# Minibinder variants against a HicB-like antitoxin

The target was the HicB-like antitoxin of toxin-antitoxin system domain-containing protein from Pseudomonadota.

Target sequence: MKYFYAVVHKDEDSAYGVHFPDLPGCFSAADDLEDVVPNAIEAMELWLEDQAEPAASSVTAIREQAAEDLAEGAFLIAVPRMTTSGKLTRVNLSLDMGTLAAIDTAARDRKLTRSAFLAEAARNEIQGRH

Starting binder sequence: PSLLERLLSEFEEKLEIKKRRGENPVNLFPQYASKLNRHAGQGRLDPDDVIDALEYMKRIAEDPGVNRLFRFAMAEARAHQ

Computed backbone of the complex, before any changes:
Amino acid sequence: MKYFYAVVHKDEDSAYGVHFPDLPGCFSAADDLEDVVPNAIEAMELWLEDQAEPAASSVTAIREQAAEDLAEGAFLIAVPRMTTSGKLTRVNLSLDMGTLAAIDTAARDRKLTRSAFLAEAARNEIQGRH
Amino acid sequence: PSLLERLLSEFEEKLEIKKRRGENPVNLFPQYASKLNRHAGQGRLDPDDVIDALEYMKRIAEDPGVNRLFRFAMAEARAHQ
Repeated sequence: MKYFYAVVHKDEDSAYGVHFPDLPGCFSAADDLEDVVPNAIEAMELWLEDQAEPAASSVTAIREQAAEDLAEGAFLIAVPRMTTSGKLTRVNLSLDMGTLAAIDTAARDRKLTRSAFLAEAARNEIQGRH
Repeated sequence: PSLLERLLSEFEEKLEIKKRRGENPVNLFPQYASKLNRHAGQGRLDPDDVIDALEYMKRIAEDPGVNRLFRFAMAEARAHQ
């Protein structure tokens, strides 16, 4: 899995602010630490949507580029580049009936299709795991 | 409408929707700042117009939590001038 390193800033009265040295102009923010990575992934994916994906620098290179930021208390995160083509593909799943009903209820409450809900839930779980 | 007008209208609409729903809009400014700067780097928007748009969006978002990102976004836009 490919990663882009991002620099995270947090001032006492501010949100977490994120920028990517390898993706100039790619920014995200989050009020809570648990949202930093998911929001950064979303920003990265939007930034890459219709352009060639640049090479990802090593953590050593990013530390050198961000040395001033790190000296000011910033930290690095590794943001996973999930390889999606943007093309839909058909899959077959076998799920417990009760689980499927719960999935459909949650999707309806959020005004999502079953597929959209499942994709979003899986993305959130992947982004939020250690 | 122009590319710039369309993007600013989208920002305003999404900001209003999030405010109406009581949702946290903190990520809207960075998302649109990223779009504006990307277009400036591609030559699709005038960097001077992007600078004005960033200042406008920062003002109407009324969110001091993105002040550092605002400075990064302004610096990036100025680099395209």

All structures and binding outcomes here were predicted by computation, and none was measured.

## Round 1

With p.Val26Met + p.Arg38Lys, predicted binding was about on par with the starting design, which remained the reference. Both mutations lay in binder helix 2. Neither design could be placed reliably on the target, so no contacts were available to explain the tie.

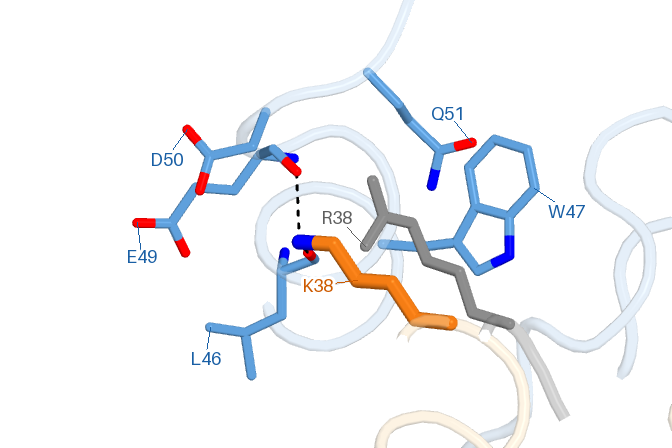
p.Arg38Lys (old side chain gray, new orange) with target Leu46, Asp50 and Gln51 (blue). The close-ups each come from a single predicted structure, whose polar contacts are dashed; only those that persist from model to model count as bonds in the text.

## Round 2

p.Asn27Tyr gave a loss of predicted affinity and was dropped. It replaced a small amide in binder helix 2 with a large aromatic ring. The binding mode remained uncertain, leaving the cause unknown.

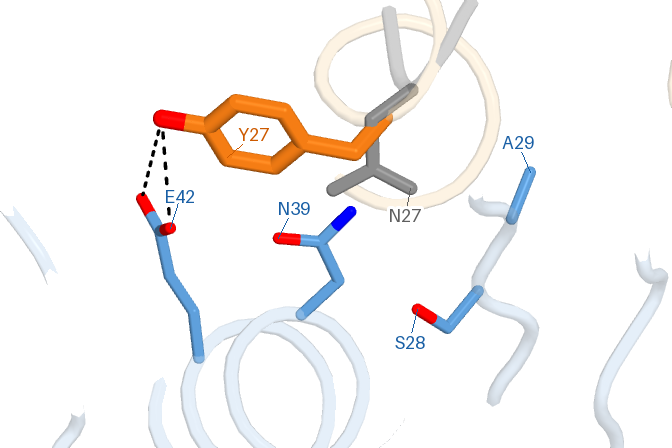
p.Asn27Tyr with target Ser28, Ala29, Asn39 and Glu42.

## Round 3

Under p.Arg38Lys alone, modelled binding was better, and this variant became the reference. The binder now took a well-defined position. Its Lys38 hydrogen-bonded to the backbone of target Leu46, formed a salt bridge with target Asp50 and lay against target Gln51. Lysine's compact charged tip may suit this site better than arginine's broad one. The comparison also suggested that p.Val26Met had cancelled the benefit in round 1.

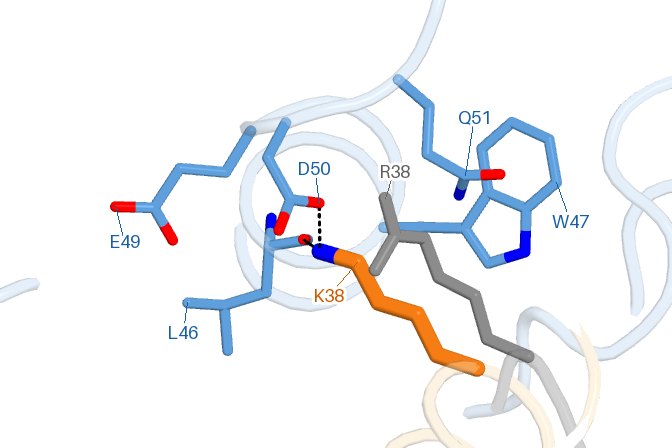
p.Arg38Lys with target Leu46, Trp47, Glu49, Asp50 and Gln51.

## Round 4

In the p.Asn27Leu + p.Phe72Trp variant, predicted recognition of the target improved, and both mutations were carried forward. Binder Asn27 had hydrogen-bonded to the backbone of target Ala29, whereas leucine offered a nonpolar surface to target Ala29 and Ala30. In helix 4, binder Phe72 had touched target His19 and Phe27. Tryptophan kept those contacts and reached target His9, Gly17, Val18 and Asp69, hydrogen-bonding to the last. Either mutation could have supplied the gain.

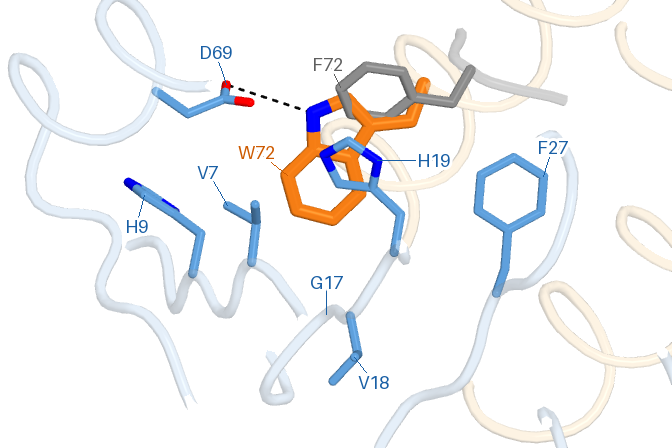
p.Phe72Trp with target His9, Gly17, Val18, His19, Phe27 and Asp69.

## Round 5

In short, the prediction for p.Ser34Phe + p.Glu76Gln was far worse, and neither mutation was kept. Binder Ser34, in helix 2, had hydrogen-bonded to the backbone of target Gly25 and Phe27. Phenylalanine, lacking a hydroxyl, instead leaned on target Leu46 and Trp47. In helix 4, binder Gln76 touched target Pro24 and Gly25 just as glutamate had, making the lost serine the likelier cause.

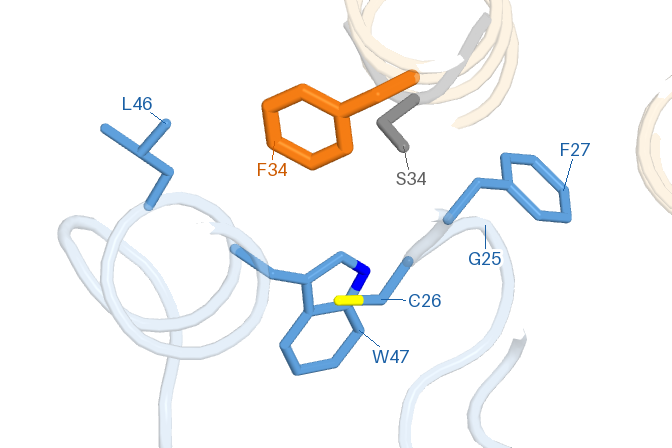
p.Ser34Phe with target Gly25, Phe27, Leu46 and Trp47.

## Round 6

With p.Ser34Trp, the binder was predicted to hold far more loosely, and the reference stood. The serine's hydrogen bonds again gave way to contacts with target Leu46 and Trp47, while binder Pro30 lost touch with target Ser28 and Ala29. This single mutation suggested that a small polar side chain fitted against the target backbone in a way a bulky ring could not.

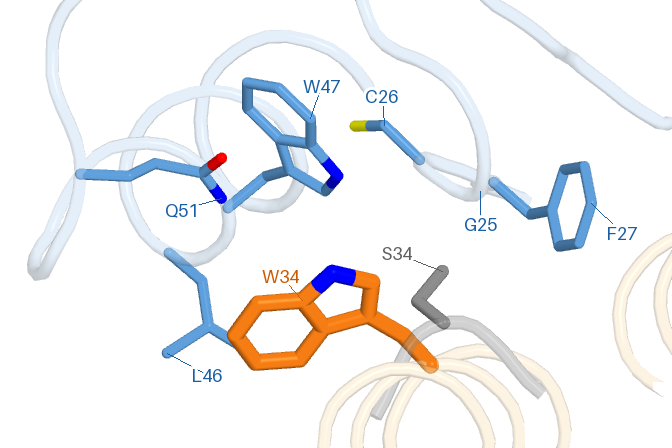
p.Ser34Trp with target Gly25, Phe27, Leu46 and Trp47.

## Round 7

p.Arg68Ala left predicted affinity about level and was not adopted. Binder Arg68, in helix 4, had formed salt bridges with target Asp11, Asp69 and Glu72, and alanine retained only its contact with target His9. The bridges may have added little, as is common near solvent. New contacts may also have compensated, since binder Val26 met target Asp31 and binder Leu69 met target Phe27.

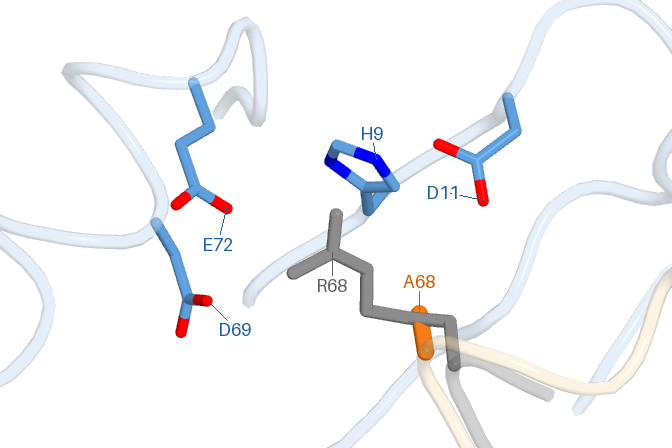
p.Arg68Ala with target His9, Asp11, Asp69 and Glu72.

## Round 8

Under p.Arg68Asn + p.Trp72Ser, computed binding was far worse, and the pair was discarded. The binder gave up both the arginine's salt bridges and the tryptophan's broad contact with the target's strands, and it no longer had a dependable placement. Round 7 had shown the arginine to be dispensable, but the effects of the incoming asparagine and serine could not be separated.

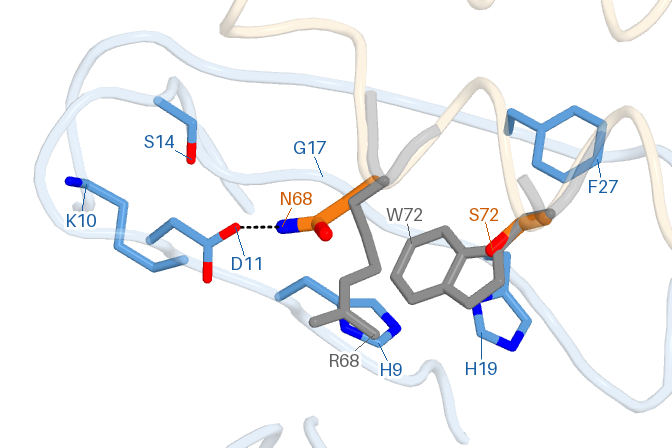
p.Arg68Asn + p.Trp72Ser with target His9, Asp11, Gly17, His19 and Phe27.

## Round 9

In the p.Glu76Ala variant, modelled recognition improved, making it the new reference. Binder Glu76 had rested against target Pro24 and Gly25, whereas alanine only grazed target Gly25 and Phe27. Binder Asn37 gained a contact with target Gly25. Removing a carboxylate that had no charged partner on this loop may have lowered the cost of shedding water there.

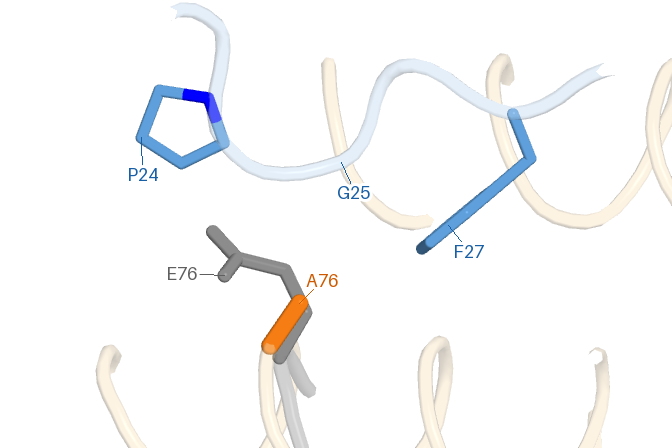
p.Glu76Ala with target Pro24, Gly25 and Phe27.

## Round 10

In a word, the prediction for p.Leu69Trp + p.Trp72Leu was worse, so the reference stayed. The mutations exchanged two side chains in binder helix 4. Binder Leu69 had touched only target Gly17, and tryptophan there added target His9, Val18, His19 and Phe27. Binder Leu72 kept only target His19 and Phe27. The binder shifted, and its Ser34 lost the hydrogen bond to target Phe27, which may have outweighed the new packing.

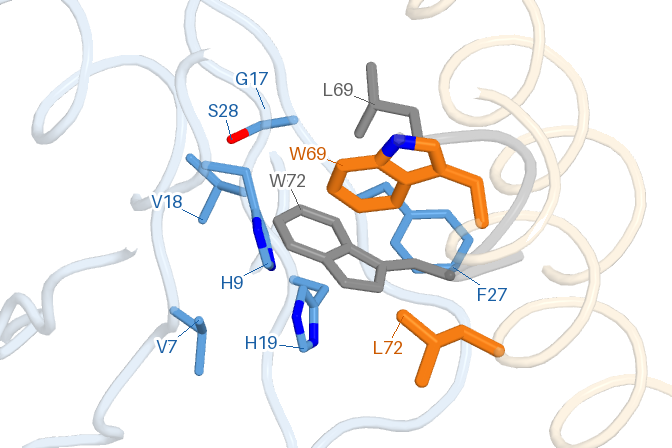
p.Leu69Trp + p.Trp72Leu with target His9, Gly17, Val18, His19 and Phe27.

## Round 11

With p.Leu27Ile + p.Ala73Asp, binding was expected to be far looser, and neither mutation was retained. Binder Leu27 had contacted target Ala29 and Ala30, and binder Ala73, in helix 4, had sat against target Phe27. The variant yielded no trustworthy complex. A charge facing an aromatic ring was a plausible cause, although the β-branched isoleucine could also have fitted poorly.

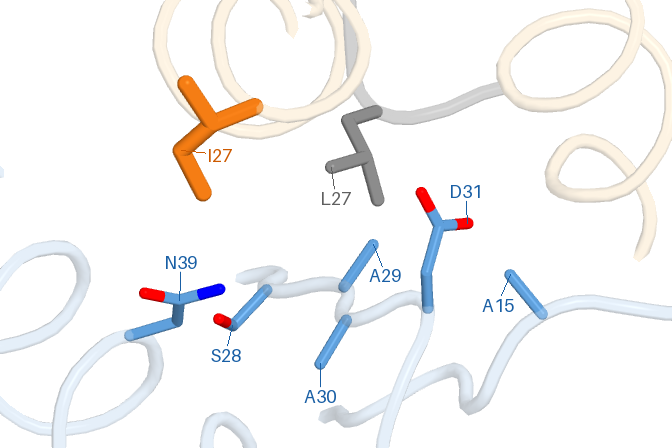
p.Leu27Ile with target Ser28, Ala29, Ala30 and Asn39.

## Round 12

p.Pro30Phe + p.Trp72Thr brought a gain in predicted affinity and became the reference. In helix 2, binder Pro30 had touched target Phe27 and Ser28, while phenylalanine touched only the former. Binder Thr72 likewise kept only target Phe27 among the tryptophan's partners. Meanwhile, binder Leu69 reached target Val18 and His19, and binder Lys38 gained a hydrogen bond to the backbone of target Glu49. The reduced contacts at the mutated sites did not explain the gain. Removing a helical proline may have helped, but neither mutation was tested alone.

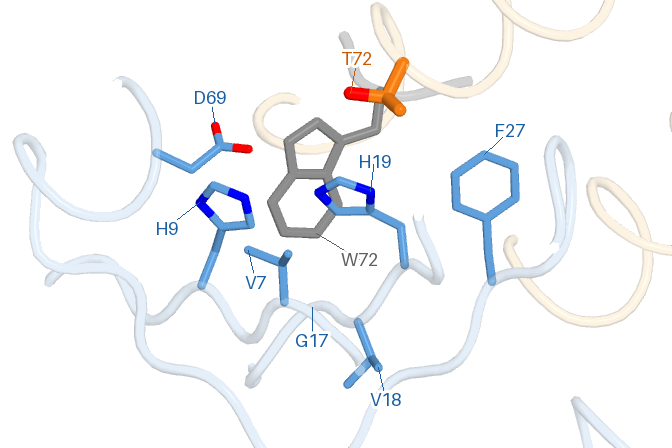
p.Trp72Thr with target His9, Val18, His19, Phe27 and Asp69.

## Round 13

Under p.Phe30Ala, predicted binding was better, and the mutation was carried forward. Alanine kept the contact with target Phe27 and restored the one with target Ser28. Binder Ala33 and Leu69 also settled against target Phe27, though the leucine left target Val18 and His19. A small, helix-favoring residue probably let its neighbors close around the target's ring.

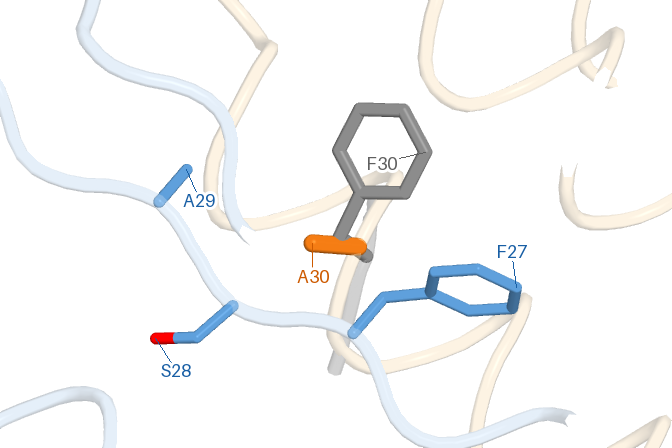
p.Phe30Ala with target Phe27, Ser28 and Ala29.

## Round 14

In the p.Ser34Tyr + p.Leu69Val variant, computed recognition was far poorer, and the reference was unchanged. Binder Tyr34 traded the serine's hydrogen bond to the target Phe27 backbone for one to target Gln51, and it pressed against target Gly25 and Trp47. Binder Val69 kept target Phe27 but lost Gly17. The binder moved, and its Lys38 lost the hydrogen bond to target Leu46. Crowding by the tyrosine may have been responsible, though the valine could have contributed.

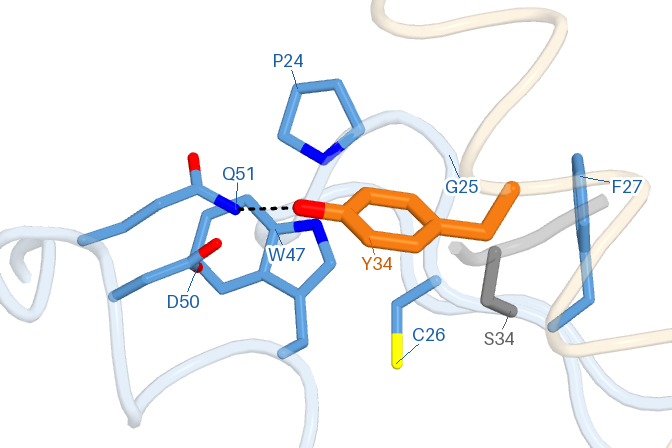
p.Ser34Tyr with target Gly25, Phe27, Trp47 and Gln51.

## Round 15

Put briefly, p.Lys38Asn was predicted to be far worse, and it was rejected. Binder Lys38 had hydrogen-bonded to the backbone of target Leu46 and Glu49 while lying along target Trp47 and Gln51. Asparagine hydrogen-bonded to the latter pair instead. The shorter, neutral side chain apparently could not replace a charged amine reaching those backbone carbonyls.

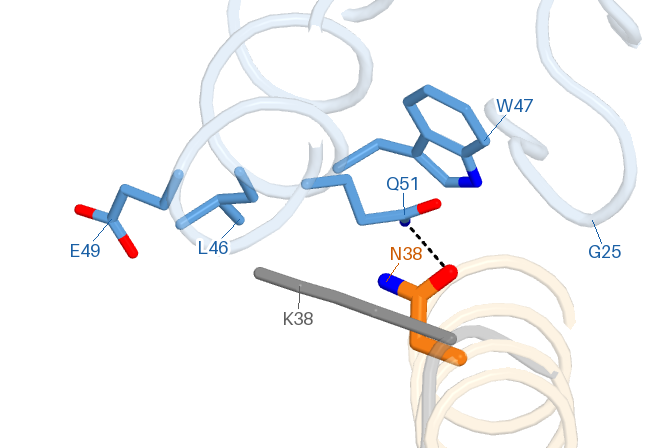
p.Lys38Asn with target Leu46, Trp47, Glu49 and Gln51.

## Round 16

With p.Ser34Tyr alone, modelled binding was far looser, and the reference held. The serine that had bonded to the target Phe27 backbone was gone, and the binder's placement became uncertain. Tyrosine was thus harmful even without the valine of round 14, probably because its ring, like those of phenylalanine and tryptophan, was too large for the site.

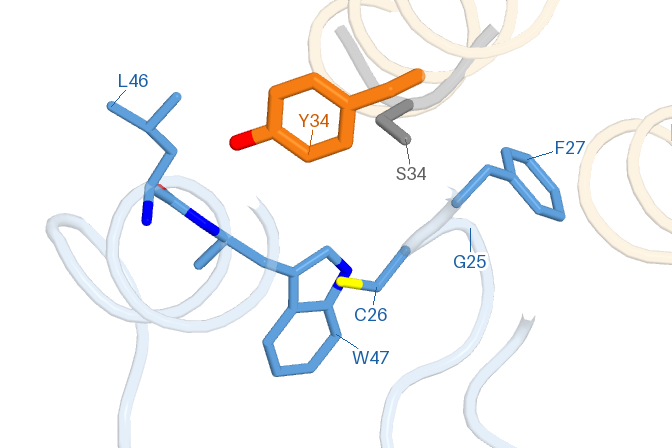
p.Ser34Tyr with target Gly25, Cys26, Phe27, Leu46 and Trp47.

## Round 17

p.Leu27Asn + p.Gln81Arg caused a large loss of predicted affinity and was set aside. Binder Asn27 touched target Ala29, as leucine had, and added a hydrogen bond to its backbone. Binder residue 81, at the C-terminus, made no lasting target contact in either form. This pointed to leucine's nonpolar packing being worth more than the hydrogen bond, although that mutation was not isolated.

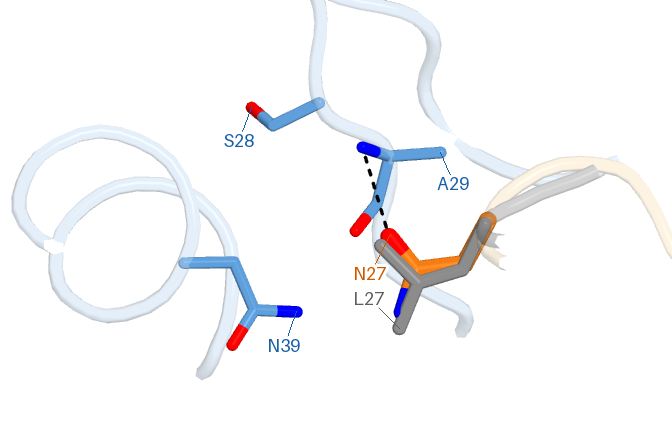
p.Leu27Asn with target Ser28, Ala29 and Asn39.

## Round 18

Under p.Leu27Tyr + p.Gly65Tyr, predicted binding was far worse, and neither mutation was kept. Binder Tyr27 retained the leucine's contact with target Ala29, added target Asn39 and hydrogen-bonded to target Glu42. In helix 4, binder Gly65 had only brushed target Ser14, whereas tyrosine lay against target Asp13 and Ser14. The added contacts did not explain the loss, though tyrosine at binder position 27 had also fared poorly in round 2.

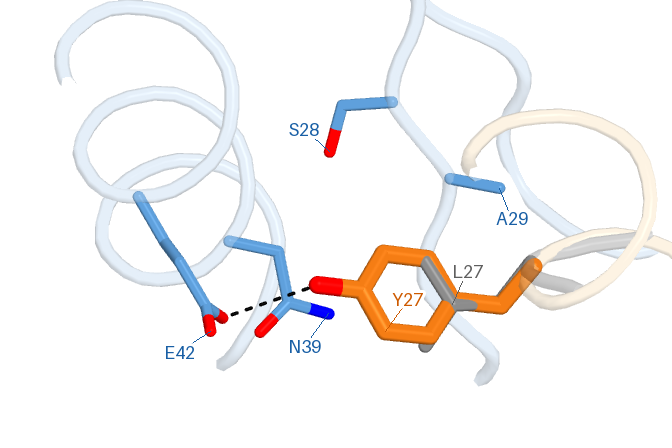
p.Leu27Tyr with target Ser28, Ala29, Asn39 and Glu42.

## Final design and what the predictions favored

The best design overall was that of round 13, which differed from the start by p.Asn27Leu + p.Pro30Ala + p.Arg38Lys + p.Phe72Thr + p.Glu76Ala. Its interface was modelled with confidence, and its predicted binding was far better than that of the starting design.

Final binder sequence: PSLLERLLSEFEEKLEIKKRRGENPVLLFAQYASKLNKHAGQGRLDPDDVIDALEYMKRIAEDPGVNRLFRTAMAAARAHQ

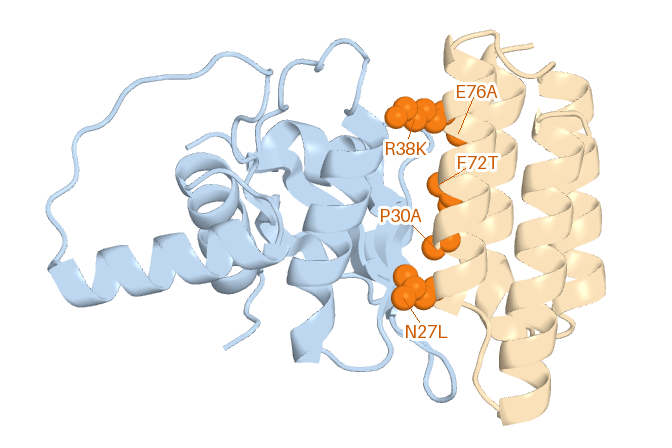
The final complex, with the target pale blue, the binder pale orange and side chains that differ from the start as orange spheres.

The predictions favored a binder whose helices 2 and 4 enclosed target Phe27 with small or medium side chains: binder Ala30, Ala33, Leu69, Thr72 and Ala73. Alongside them, binder Val26 and Leu27 gave nonpolar cover to target Ala29. The clearest requirements were two binder residues that hydrogen-bonded to the target backbone. Position 34 called for a small serine at target Phe27, and position 38 for a lysine reaching target Leu46 and Glu49. Alanine was preferred to glutamate at binder position 76, while the salt bridges of binder Arg68 appeared optional.

On the binder, the predictions argued against aromatic rings at position 34, arginine or asparagine at 38, tyrosine at 27 and phenylalanine in place of Ala30. Asn27, Ser72 and Asp73 were also suspect, but only from paired mutations. Extra contacts did not reliably improve predicted binding, and a close fit around target Phe27 seemed to matter more than side-chain bulk.